Engineer: Which surface of the target, a DUF2703 domain-containing protein, does this nanobody cover?

The target sequence is: MEIELLYTEDCPWYQTVLKYLEEIVKEKKLDIPVKMLKIKSDDDAVKHRFTGSPTARGNGQDIDFAAQEKEIVSMGCRLYLEGDKISNLPSKEMIRRAIESYIQGTSN

The starting nanobody is: QVQLQESGGGLVQPGGSLRLSCAASGSISSLIPMGWYRQPPGKQREWVATIFDDDSTYYADSVKGRFAISRDNAKNTVYLQMNDLKPEDTAVYYCNAASESSHSWGQGTQVTVSS

The predicted pose of the binder on its target:
Amino acid sequence: MEIELLYTEDCPWYQTVLKYLEEIVKEKKLDIPVKMLKIKSDDDAVKHRFTGSPTARGNGQDIDFAAQEKEIVSMGCRLYLEGDKISNLPSKEMIRRAIESYIQGTSN
Amino acid sequence: QVQLQESGGGLVQPGGSLRLSCAASGSISSLIPMGWYRQPPGKQREWVATIFDDDSTYYADSVKGRFAISRDNAKNTVYLQMNDLKPEDTAVYYCNAASESSHSWGQGTQVTVSS
Repeated sequence: MEIELLYTEDCPWYQTVLKYLEEIVKEKKLDIPVKMLKIKSDDDAVKHRFTGSPTARGNGQDIDFAAQEKEIVSMGCRLYLEGDKISNLPSKEMIRRAIESYIQGTSN
Repeated sequence: QVQLQESGGGLVQPGGSLRLSCAASGSISSLIPMGWYRQPPGKQREWVATIFDDDSTYYADSVKGRFAISRDNAKNTVYLQMNDLKPEDTAVYYCNAASESSHSWGQGTQVTVSS
């Protein structure tokens, strides 16, 4: 399993997402690092299919399952929708559910 | 809305120390995280250190063991203690604070490390 966090420095919420990822990795006893990837330019964003900061992926799959079919490349600060709530970062629970799904998929 | 004011920058010789301060005012509840970034001459802004409301701290690899972030909740102030400064630490240092739906940057304070 590979976990990636793609980000820009101008959108600081990636730091909270990193903290959530590391806590959940420890909680699930996965013993894997979070791979940090700084997106530096529009060309870099295209290369990595970056959909705004922050973006977290497990084995190339976005942690926001509702967003995976809408790949709009952006250097901007990403918005997450959970029910009626709009936020500049995914909730810890969204991240936990995504990682649990990746674990289940890997064990198959 | 949160206003941030950095202070403590200056000129220092290699190996020296500085302590940066970031005073926060305004609507400061739910500020998670608070931290320091820097922009070296001719380069993009880069992360330095972050402190969360549970006092957990995180550092960029380039500053681990030399820099320490801390805060004083009574003063709504975050500090960056910078030791063993090197020429590559020369930058404008920015304080940042974020809530779930907004964030603020300070105006920056210049740190210059030169012999």

Analyst: It covers an early helix, the loop leading into it and a patch near the C-terminus. All structures and outcomes here are computed, and only experiments could confirm them. Numbering runs sequentially along each chain, without an antibody scheme.

Engineer: In the binder's CDR2, Tyr58 rests against target Lys19. What does p.Tyr58Pro do?

Analyst: The mutant is far inferior by the score and is dropped. No reliable binding pose emerges. Proline removes the aromatic ring and a backbone NH, so it may distort the strand beside the loop.

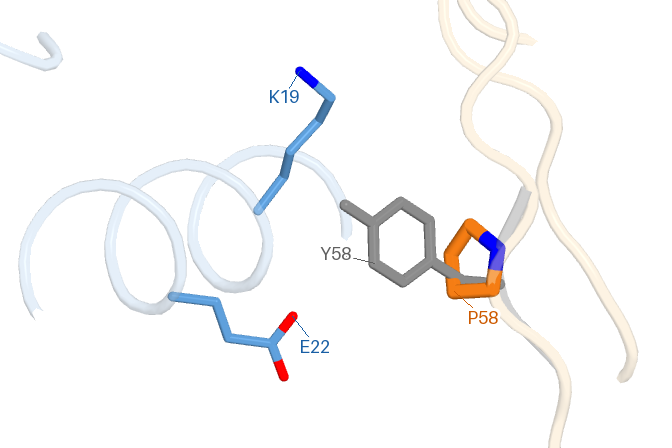
The p.Tyr58Pro mutant is laid onto the earlier pose near Lys19 and Glu22, with the old side chain gray, the new one orange and target residues blue. Each close-up shows one of several predicted models, with close polar atoms joined by dashes; the text follows the consensus of the predictions, so the two can differ.

Engineer: CDR3 His103 lies against target Pro12 and Trp13. What about p.His103Gln?

Analyst: It is superior by the score and becomes the parent sequence. Gln103 keeps both contacts and hydrogen-bonds to the backbone of target Asp10, while binder Glu100 gains contact with target Leu89. The flexible amide probably reaches a partner that the ring cannot.

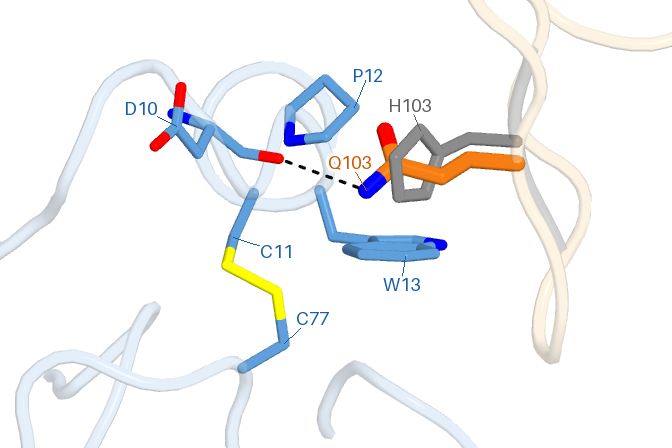
The p.His103Gln site is shown with target Asp10, Cys11, Pro12, Trp13 and Cys77.

Engineer: Binder Tyr58 still leans on target Lys19. How does p.Tyr58Arg compare?

Analyst: By the score it is far superior, and it joins Gln103 in the parent sequence. Arg58 lies along target Leu18 and forms a salt bridge with Glu22. Arginine likely suits this helix face because it has both a nonpolar stem and a positive tip.

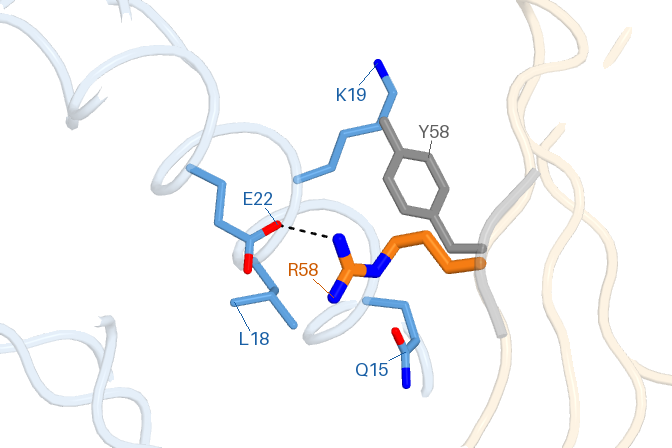
Target Gln15, Leu18, Lys19 and Glu22 accompany p.Tyr58Arg.

Engineer: CDR2 Ser56 only grazes target Lys19. And with p.Ser56Ile?

Analyst: The score is about level, so serine stays. Ile56 packs against Lys19, but binder Arg58 loses contact with target Leu18, and the two effects may cancel.

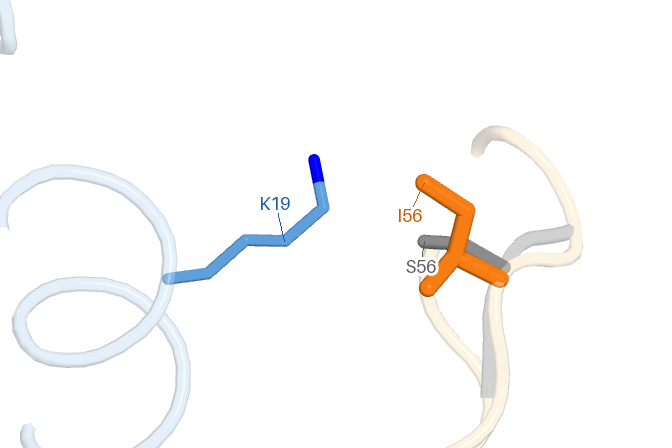
The p.Ser56Ile mutation appears with target Lys19.

Engineer: In CDR1, Pro33 just brushes target Thr16. What comes of p.Pro33Gln?

Analyst: This mutant is superior by the score and takes over as the parent sequence. Gln33 hydrogen-bonds to the target backbone at Pro12 and Thr16, and to the Thr16 side chain. Binder Ile32 gains contacts with target Thr16 and Leu89, while binder Tyr37 leaves Pro12. A longer side chain or a freer backbone may seat the loop better.

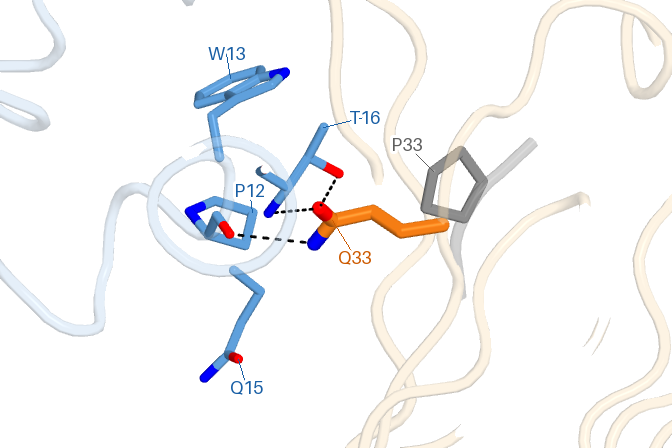
Target Pro12, Trp13, Gln15 and Thr16 are drawn around p.Pro33Gln.

Engineer: CDR2 Asp54 forms a salt bridge with target Lys19 but sits near the like-charged Glu23. How does p.Asp54Tyr fare?

Analyst: It scores as far inferior, so aspartate stays. Tyr54 merely packs against Lys19, and binder Asp53 picks up a salt bridge without rescuing the design. Binder Ile32 also loses target Leu89, and binder Phe52 loses Thr16. The charge at this particular position seems to matter.

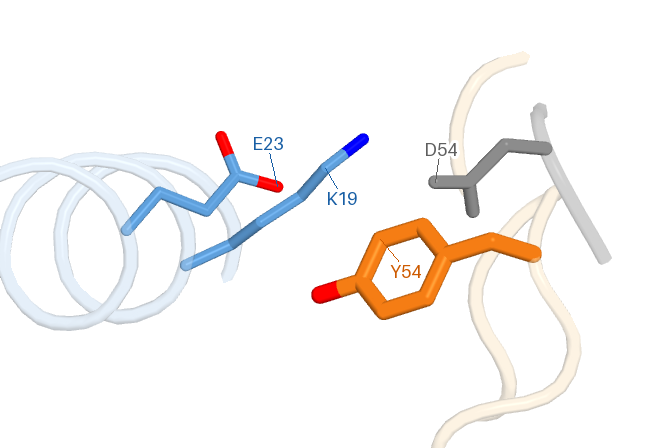
The p.Asp54Tyr site is shown with target Lys19 and Glu23.

Engineer: Binder Gln33 hydrogen-bonds to target Pro12 and Thr16. What happens with p.Gln33Leu?

Analyst: The two are comparable by the score, and Gln33 is kept. Leu33 packs against Pro12, while binder Tyr37 touches target Glu9 and binder Arg45 forms a salt bridge with Asp10. Glutamine's hydrogen bonds therefore look replaceable, and its advantage over proline may owe more to size or backbone freedom.

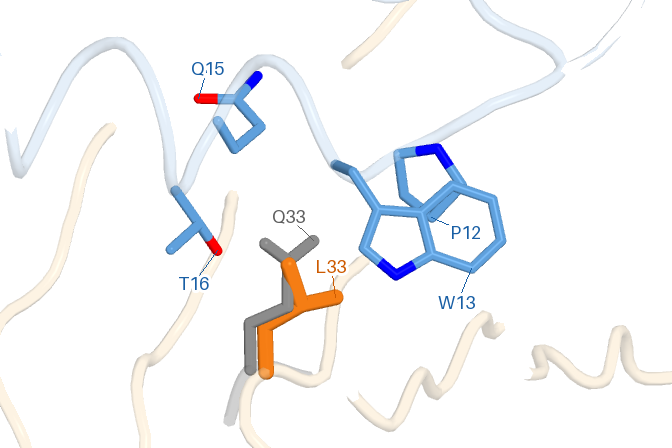
The p.Gln33Leu mutation appears with target Pro12, Trp13, Gln15 and Thr16.

Engineer: CDR3 Glu100 has a salt bridge to target Lys85, a backbone hydrogen bond to Asn88 and contact with Leu89. What about p.Glu100Thr?

Analyst: The score hardly moves, and the parent sequence stands. Thr100 retains the backbone bond and the Leu89 contact, which suggests that the lost salt bridge contributes little.

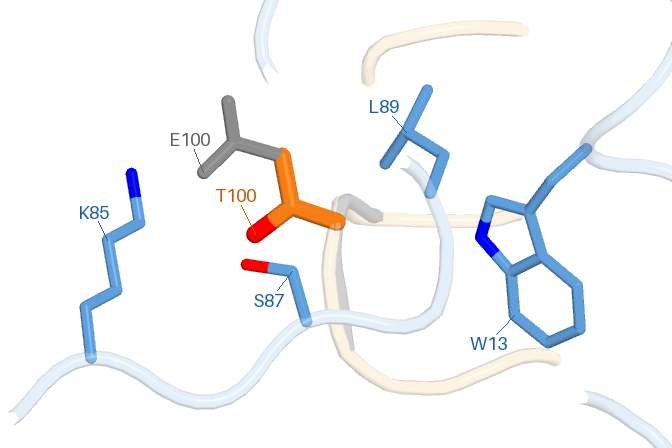
Target Trp13, Lys85, Ser87 and Leu89 accompany p.Glu100Thr.

Engineer: Next door, binder Ser99 hydrogen-bonds to target Trp13 through its backbone. What does p.Ser99Tyr do?

Analyst: It roughly ties by the score and is not adopted. The bond survives, presumably because it needs no particular side chain. Binder Glu100 shifts its packing from target Leu89 to Lys85 and Ser87, and binder Trp47 loses a backbone hydrogen bond to target Glu9.

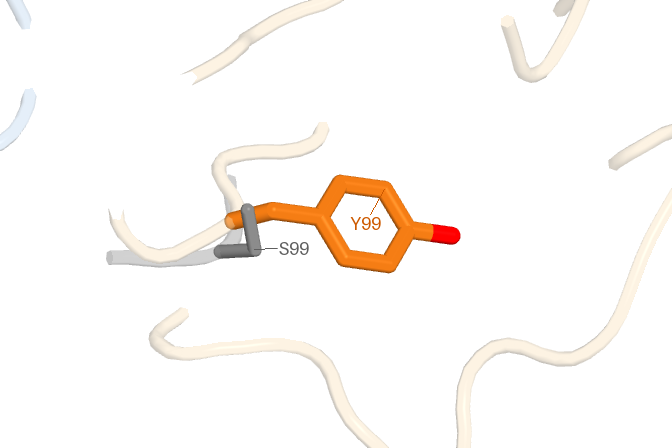
The p.Ser99Tyr site is shown, with no target residue near enough to draw.

Engineer: CDR3 Ala98 sits against target Trp13. How about p.Ala98Ser?

Analyst: It is neither superior nor inferior by the score, so alanine remains. Ser98 holds the same contact, and binder Tyr37 touches target Glu9. Either small side chain seems to fit.

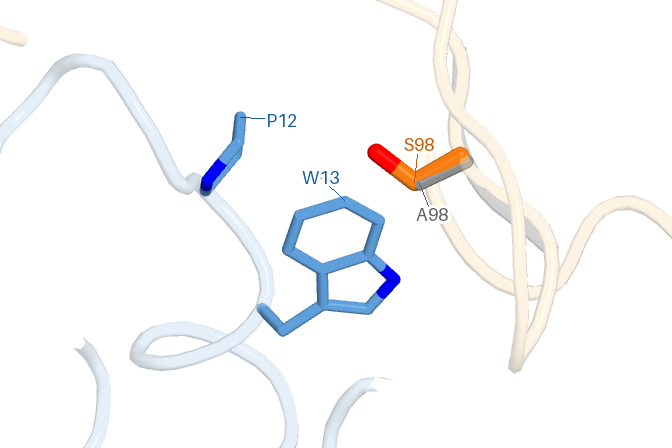
The p.Ala98Ser mutation is drawn with target Pro12 and Trp13.

Engineer: CDR1 Ile32 contacts target Thr16 and Leu89. And with p.Ile32Leu?

Analyst: The score is much the same, and isoleucine stays. Leu32 keeps Leu89 but loses Thr16, so the hydrophobic contact with Leu89 may be enough.

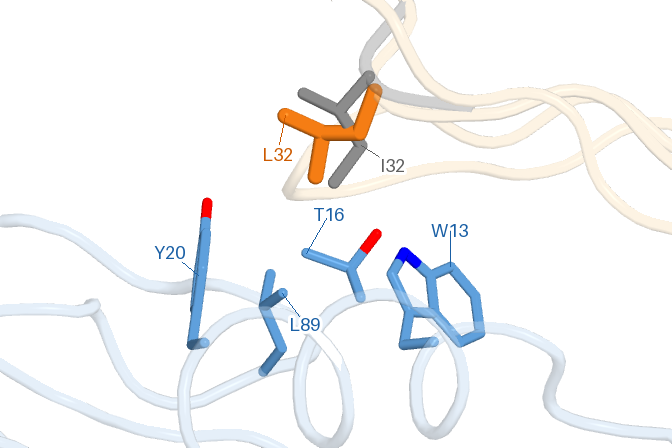
Target Trp13, Thr16, Tyr20 and Leu89 are shown around p.Ile32Leu.

Engineer: CDR2 Phe52 lies across target Gln15, Thr16 and Lys19. What follows from p.Phe52Trp?

Analyst: The mutant scores on a par with the parent sequence and is set aside. Trp52 covers the same residues and hydrogen-bonds to Thr16, but binder Gln33 loses its bond to that residue's backbone. This looks like an even exchange.

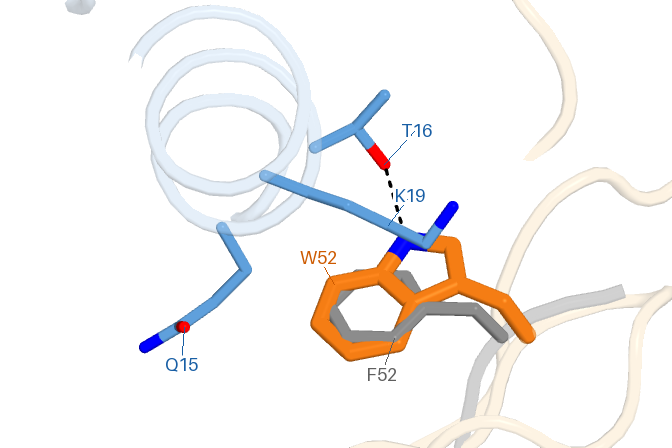
The p.Phe52Trp site appears with target Gln15, Thr16 and Lys19.

Engineer: Binder Asp54 still pairs with target Lys19, close to Glu23. What about p.Asp54Ala?

Analyst: By the score it is far inferior, and it is discarded. The prediction finds no dependable pose. Since a small and a bulky neutral replacement both fare badly, loss of the carboxylate is a likelier cause than crowding alone.

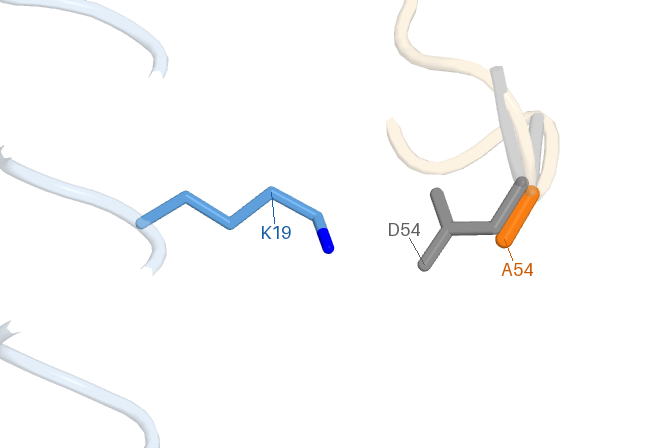
The p.Asp54Ala mutant is laid onto the earlier pose beside target Lys19.

Engineer: CDR3 Ser102 is only in glancing contact with target Trp13 and Asn88. How does p.Ser102Phe do?

Analyst: The score is essentially unchanged, so serine is retained. The ring hardly engages either residue, which probably explains the result, although binder Tyr37 gains contact with target Glu9.

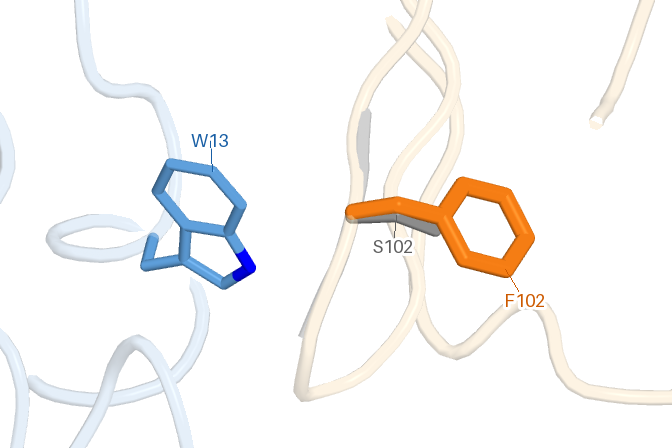
The p.Ser102Phe mutation is shown with target Trp13.

Engineer: And p.Ser102Glu, at that same lightly touching serine?

Analyst: It is also level by the score and is not carried forward. Glu102 only skims target Trp13 and Asn88, so this position seems too peripheral for bulk or charge to count.

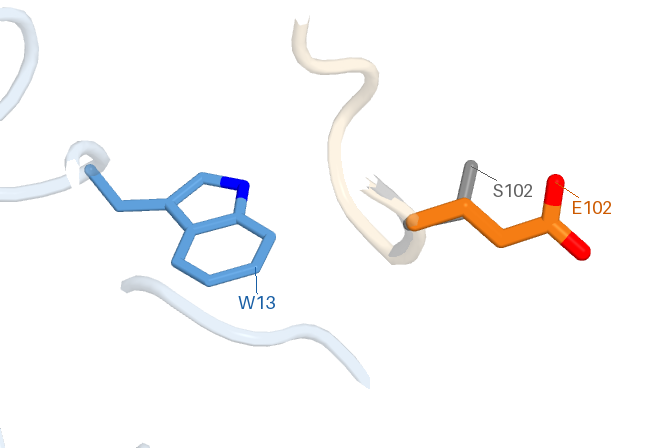
Target Trp13 is drawn with p.Ser102Glu.

Engineer: Binder Phe52 still spans target Gln15, Thr16 and Lys19. What does p.Phe52Tyr give?

Analyst: The score is similar, and phenylalanine stays. Tyr52 keeps that packing and adds a hydrogen bond to the Gln15 backbone. The aromatic surface shared by all three side chains probably does most of the work.

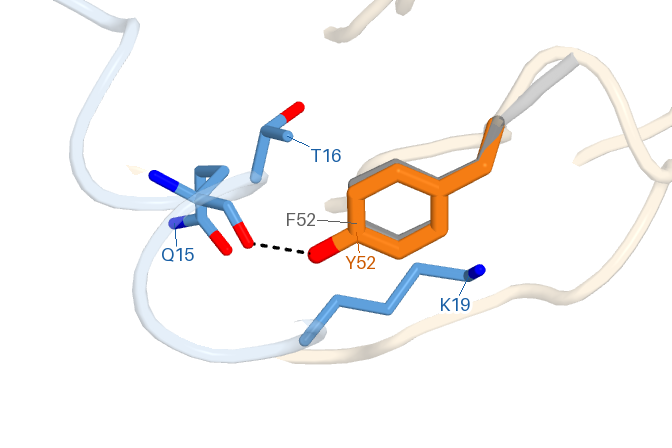
The p.Phe52Tyr site appears with target Gln15, Thr16 and Lys19.

Engineer: Which design is best overall?

Analyst: The one combining p.Pro33Gln, p.Tyr58Arg and p.His103Gln is far superior to the start by the score, and its interface is predicted with confidence.

Its sequence is: QVQLQESGGGLVQPGGSLRLSCAASGSISSLIQMGWYRQPPGKQREWVATIFDDDSTRYADSVKGRFAISRDNAKNTVYLQMNDLKPEDTAVYYCNAASESSQSWGQGTQVTVSS

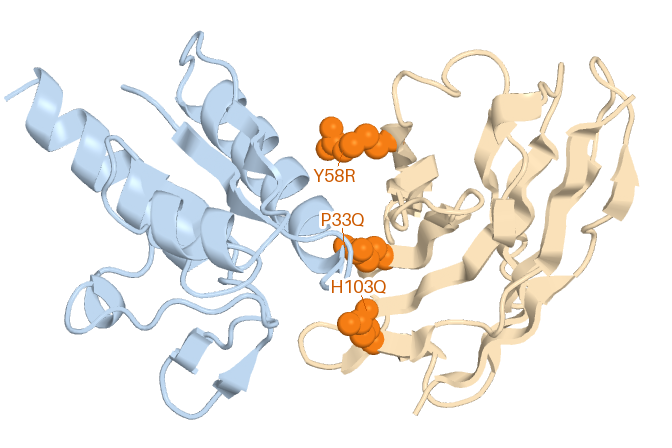
The whole final complex shows the target in pale blue, the binder in pale orange and the side chains that differ from the start as orange spheres.

Engineer: So what does this target want from a binder?

Analyst: The predictions favor complementary charges along the helix, with binder Asp54 facing target Lys19 and binder Arg58 reaching Glu22 across Leu18. They favor Gln103 against the target's Asp10 backbone, Pro12 and Trp13, and glutamine or leucine at binder position 33.

Supporting contacts come from an aromatic residue at binder position 52, an aliphatic one at 32, a small one at 98 and the backbone at 99 and 100. Framework Trp47 and Trp105 and CDR3 Asn96 also touch the target, but their importance is untested.

The changes tried at binder positions 56, 99, 100 and 102 bring no predicted gain. The predictions argue against proline at 58 or 33, and against giving up the negative charge at 54.